Q: A glutamate at the end of a target helix offers its backbone to a nanobody's CDR2 loop. It belongs to a Paenibacillus helix-turn-helix protein.

Target: MTKDKNSTTTIDQDHPALLSAPIVLGRYLRKIREDKGYSYRQASDVTDISHSYIKNVENGIDPRSQKEIIIQTDKLQKFARGYEIPYETLLEKAGIVKKAQPEISDEERNVIFISRLEQLIEENSISILKLAKKTEISMEQITEILEGTAKASIEDIYSLAAALKVTPDYLAGYAADKKGFHPDTPELNELLSFINGAGVQLYGKPLSKEDKGKIIAAVKVIFSDASQRQMEEK

Starting nanobody: EVQLVESGGGLVQPGGSLRLSCTASGMIDIILSMGWYRQAPGNQRELAATIYGGGITYYADSVKGRFTISRDKNTVYLQMNSLKPEDTAVYYCHLRTLDRDGRLRKYWGQGTQVTVSS

Predicted structure:
């Protein structure tokens, strides 16, 4: 890790909204283990998971690759059973399922978005200038978004997510995993955004809200069916 | 060189109040946010509150309704009311900036001790 001489990154505790799903899950599991008074070996005995894997999961990072650990659901089931905690809670902490609305306000979600954007900029070691070029969003707009003086448009979120190699669901604060909720492709989402936009016409007249809704539903069904057929043919 | 000077920590009884302040000095280009993290013995440092340049605020659930963050230019304040023993921690001022090269920078204060004890 390269340290900026004008910052102290080695003791940096990320904003909770900046924390990735592996880190959130790891801190939660560590808290549970410590509250129960378990050593790693005792935790291994009750979960049937190796003590070294438990330690790595708690830290959220694979020490060999230095990449975040993506926990498998069979391991989540073992933790739930061994620690006697709800499996659904672990699925939420791991970012596999959405939390119930309405615990997050629009303002809180915007804070999550800003925080994730900052984290990804740091992780990608990208300047605002380079990000502006990749997304075709002005440097001024990106700065205003980061300051919280402007809200990102849906188009901005999609462009930023693509440039930073995450799903728009993750960047916008809906998914806890960087690749979560990825049944929709960027191409499908661009198409849906176009259909929803003003100016889409039939016979020279704008489509009604009802007709746009019907078209969007049909497009989603067609893409879902096509995606399923591709998976079956492989 | 950017420096953060914290003040306002101390010892207080449960239910009491304290006001922390932190002033950022030096060559600062664009302030994105200022905030307060805290670290209790044996715990990891956690965010308590943040205020962004546009005035948007964020509070950890454990302090909502009791703590109020505010900012006047380069100085951030944390008004802590209805203090509880579990609020005992070292409180660190945190500054996030964007430099003239378009890079994110983070700065930390040295920490100020807050102790809530009967």

How do we know what a swap does?

A: All structures and changes in binding here are predictions, not measurements. That glutamate is E147, with both chains numbered sequentially. Swaps are always in the nanobody, and the contacts named are on the target. Each design is compared with the reference, the best so far.

Q: Y52 lies against V111 and I114, I56 against E107 and G148, and L104 against E118 and I121, while R103 grazes S125 and S127. What does Y52->R + I56->Y + R103->N + L104->F do?

A: It is expected to reduce affinity sharply. R52 pairs with E118, and Y56 and F104 reach more residues, but the binder moves, losing G53's backbone hydrogen bond to E147 and K64's salt bridge to E108. No single swap can be blamed.

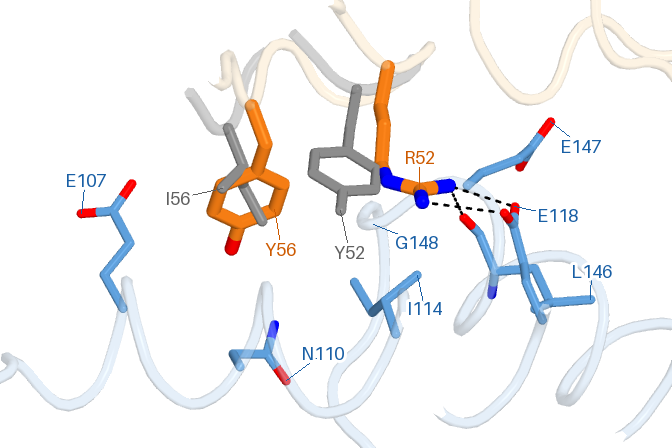
Y52->R and I56->Y near E107, I114 and E118, with old side chains gray, new ones orange and target residues blue. These views use one predicted model apiece and draw its polar contacts as dashes; the text goes by what most predictions agree on, which may be fewer bonds.

Q: G54 hydrogen-bonds to E147, backbone to backbone. What about G54->L?

A: The modelled interface deteriorates badly, leaving no reliable placement for the binder. This turn probably needs glycine's small size or backbone freedom.

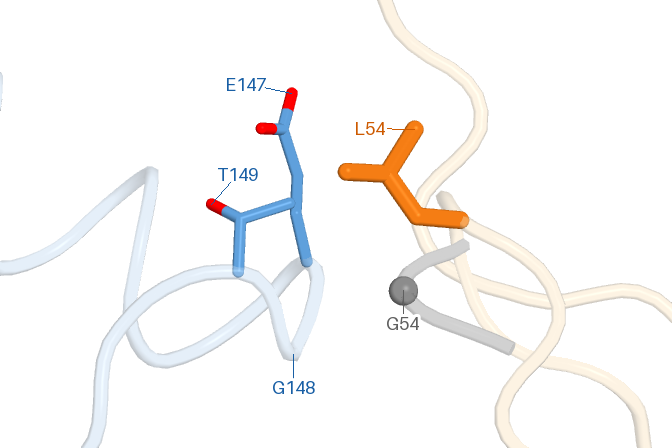
G54->L beside E147, G148 and T149.

Q: I31 brushes E147, Y52 covers V111 and I114, G102 bonds to I128's backbone, and Y107 has no lasting contact. And I31->T + Y52->L + G102->P + Y107->L?

A: A large loss of affinity is expected, and the binding position becomes uncertain. Proline cannot donate a backbone hydrogen bond, which may matter at 102, but the other swaps could contribute.

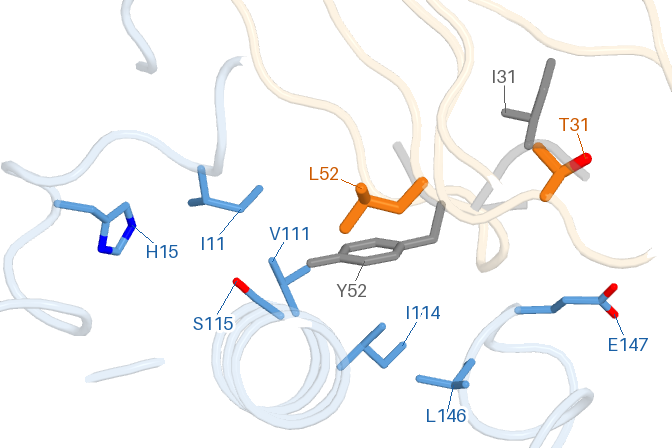
Y52->L and I31->T with V111, I114 and E147.

Q: G54 holds E147, I56 meets E107 and G148, Y58 meets H15 and V111, and L98 meets I128 and T143. How does G54->P + I56->E + Y58->M + L98->T fare?

A: The modelled interface is much poorer, with no trustworthy arrangement. Losing G54 again is one suspect, and putting a glutamate near E107 is another.

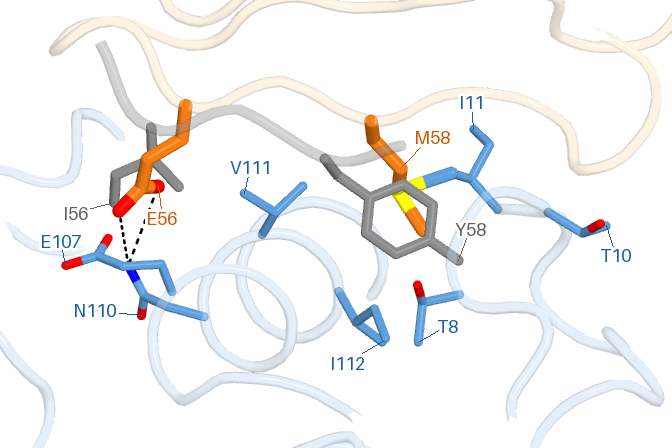
I56->E and Y58->M near E107, N110 and V111.

Q: What if G102, with its backbone bond to I128, changes alone, as G102->E?

A: That is expected to reduce affinity. E102 reaches M139, but the bond disappears. A long, charged side chain seems ill suited to these hydrophobic neighbours.

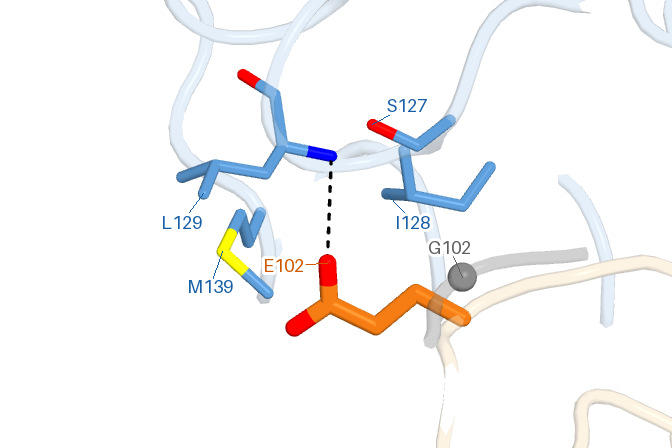
G102->E beside I128, L129 and M139.

Q: R96 forms a salt bridge with E118. What comes of R96->K?

A: The modelled interface improves, and this becomes the reference. K96 keeps the bridge and also rests against E118, while the binder shifts and L104 leaves I121. The slimmer lysine may fit this acidic helix more easily.

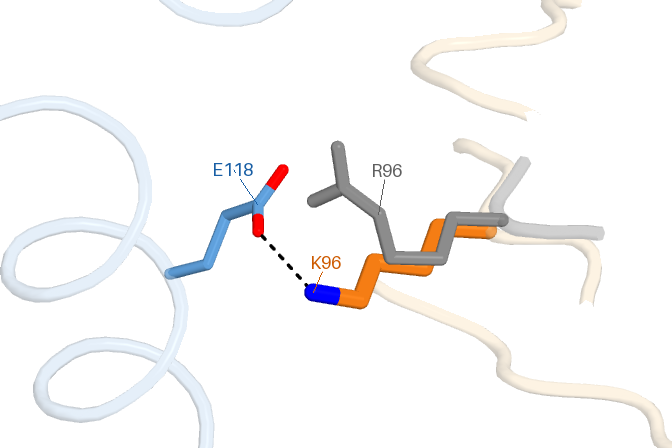
R96->K facing E118.

Q: G102 bonds to I128's backbone. How does G102->L compare?

A: Affinity is expected to fall. L102 keeps the bond and touches I128 and M139, but the binder moves. Since glutamate also loses here, bulk may be the shared problem.

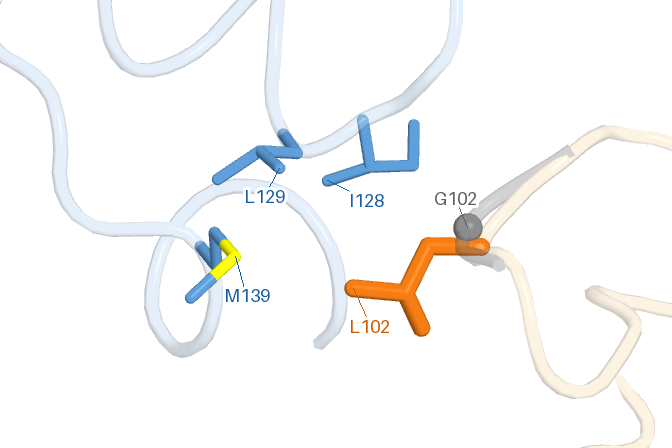
G102->L among I128, L129 and M139.

Q: L32 touches L146, Y52 covers V111 and I114, L98 meets I128 and T143, and G102 bonds to I128. What about L32->Y + Y52->K + L98->R + G102->S?

A: The modelled interface deteriorates severely, and no dependable complex emerges. Two charges arriving on largely hydrophobic patches could explain it, though no swap is isolated.

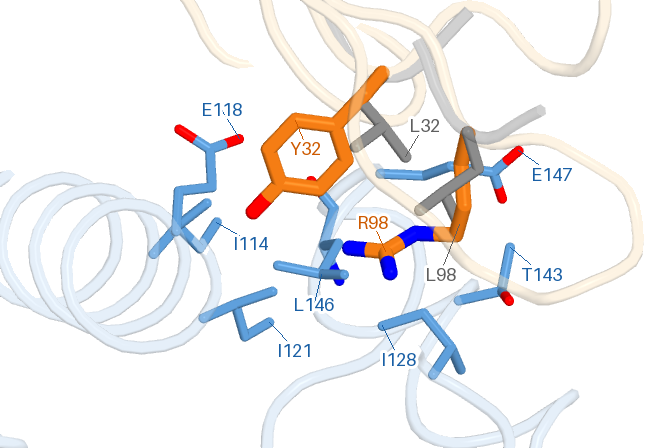
L32->Y and L98->R near I128, T143 and L146.

Q: G53 makes a backbone hydrogen bond to E147. And G53->S?

A: It is expected to enhance affinity, so it joins K96 in the reference. S53 preserves the bond and nestles against E147, apparently adding contact without crowding the loop.

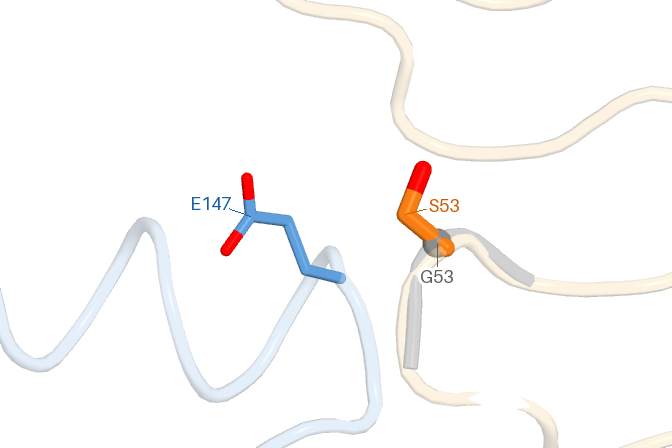
G53->S next to E147.

Q: Y52 sits on V111 and I114. What does Y52->R do by itself?

A: Expected affinity is about unchanged, so Y52 stays. R52 gains a salt bridge to E118 and a hydrogen bond to L146's backbone. However, it leaves V111, and the binder shifts, breaking the S53 bond to E147 and the K64 bridge to E108. Gains and losses seem to cancel.

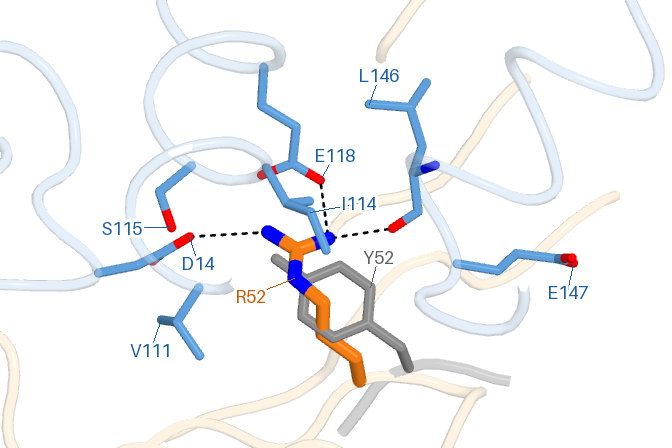
Y52->R among I114, E118, L146 and E147.

Q: Y58 leans on H15 and V111. How about Y58->P?

A: The modelled interface holds level, and the reference stands. P58 keeps only V111 as the binder adjusts, suggesting that the ring's contact with H15 adds little.

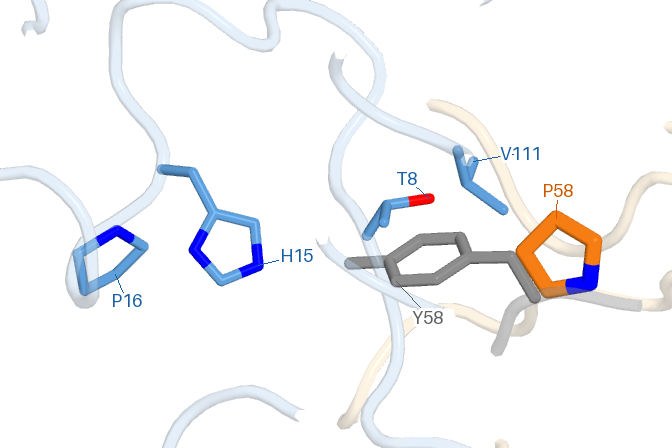
Y58->P near H15, P16 and V111.

Q: S53 holds E147, Y58 meets H15 and V111, L104 touches E118, and K106 pairs with E122. What follows from S53->T + Y58->V + L104->N + K106->Q?

A: Expected affinity drops steeply, with no convincing binding position. A polar residue at 104 or branching at 53 could be responsible, but this design cannot separate them.

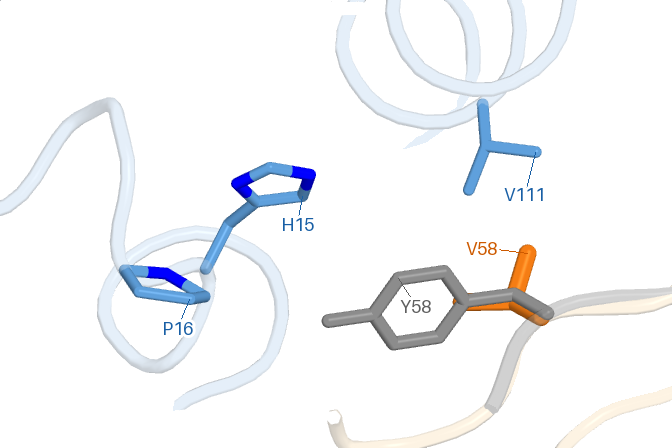
Y58->V near H15, P16 and V111.

Q: D101 only skims S127. And D101->S?

A: No real change in affinity is expected, and D101 stays. Serine skims S127 too, so this position probably contributes little.

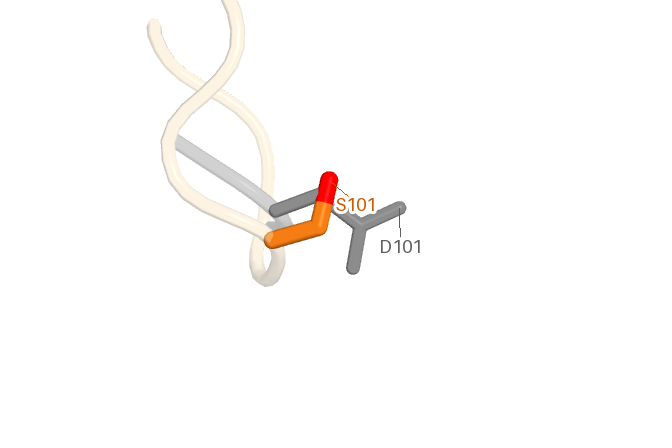
D101->S, with no target residue close enough to draw.

Q: L98 meets I128 and T143, G102 bonds to I128, R103 now touches S127 and bonds to S125's backbone, and K106 pairs with E122. What about L98->I + G102->S + R103->W + K106->D?

A: The modelled interface improves, and all four enter the reference. I98 retains leucine's contacts. S102 keeps the I128 bond and adds one to L129's backbone, while W103 lies along S125, I126 and S127. D106 sits unfavourably near E122, but K96 switches its bridge from E118 to E122, and L104 gains I121 and I128. A snugger CDR3 may outweigh the repulsion, though the credit belongs to the set.

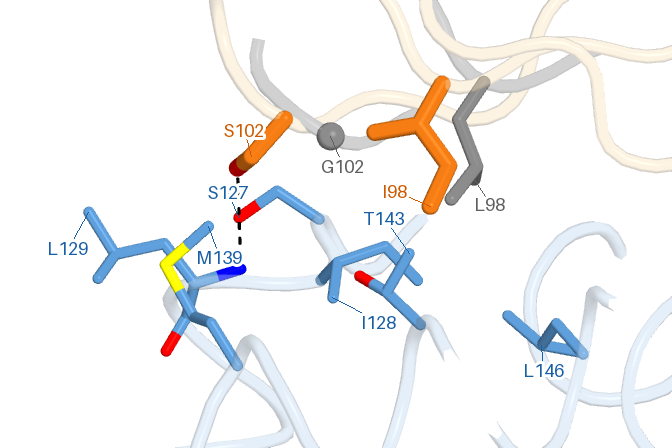
G102->S and L98->I near I128, L129 and T143.

Q: I56 now touches G148, Y58 touches V111, D101 skims S127, and L104 lies against E118, I121 and I128. How does I56->V + Y58->S + D101->T + L104->W fare?

A: It is expected to reduce affinity greatly, and the binder cannot be placed reliably. Tryptophan may overfill leucine's space, although contact could also be lost at 56 and 58.

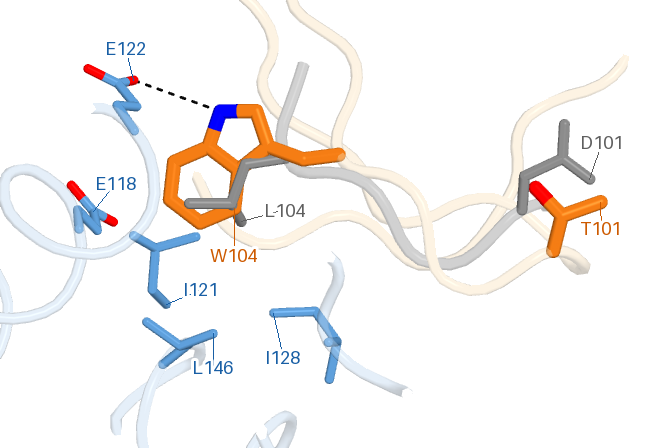
L104->W and D101->T, with E118, I121 and I128.

Q: With L104 against those same residues, what does L104->N do alone?

A: The modelled interface deteriorates drastically. The binder sits differently, and N104 merely grazes E122. The patch formed by I121 and I128 probably needs a hydrophobic partner.

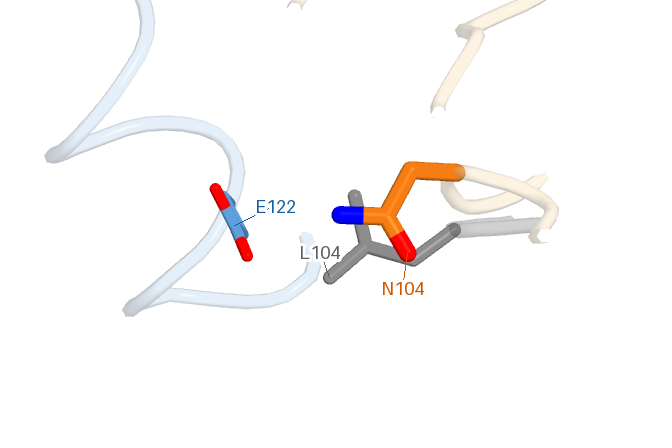
L104->N near E122.

Q: Y52 still covers V111 and I114. What does Y52->R do in this reference?

A: Expected affinity stays much the same, and tyrosine remains. Arginine again engages E118 and L146's backbone while S53 loses its bond to E147, apparently another even trade.

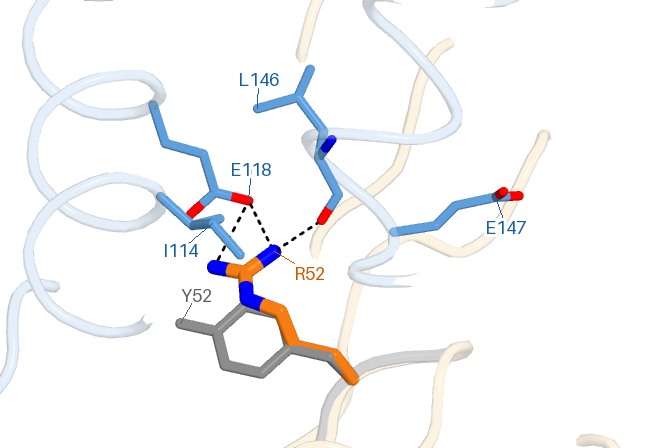
Y52->R with I114, E118, L146 and E147.

Q: Which design comes out best?

A: The one carrying G53->S + R96->K + L98->I + G102->S + R103->W + K106->D. Its interface is confidently modelled, and its expected affinity is far above the start's.

Final nanobody: EVQLVESGGGLVQPGGSLRLSCTASGMIDIILSMGWYRQAPGNQRELAATIYSGGITYYADSVKGRFTISRDKNTVYLQMNSLKPEDTAVYYCHLKTIDRDSWLRDYWGQGTQVTVSS

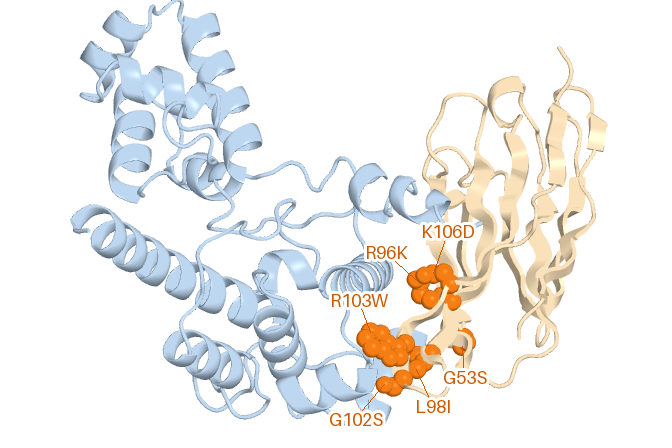
The final complex, with the target pale blue, the binder pale orange and changed side chains as orange spheres.

Q: What does this target want from a binder?

A: The predictions favor backbone hydrogen bonds at two sites: from binder S53 and G54 to target E147, and from binder 102 to target I128. Small residues suit these positions: serine at 53, glycine at 54, and glycine or serine at 102.

Between them, the predictions favor hydrophobic cover, with binder L104 on I121 and I128, leucine or isoleucine at 98 on I128 and T143, and L32 on L146. Lysine at 96 suits the target's acidic E118 and E122, and W103 fits along the S125 to S127 loop, though it appears only in combination. Position 52 accepts tyrosine or arginine, and 58 and 101 show some tolerance.

They argue against bulk at 54 or 102, a polar residue such as asparagine at 104, and counting on a new salt bridge when it costs a backbone bond.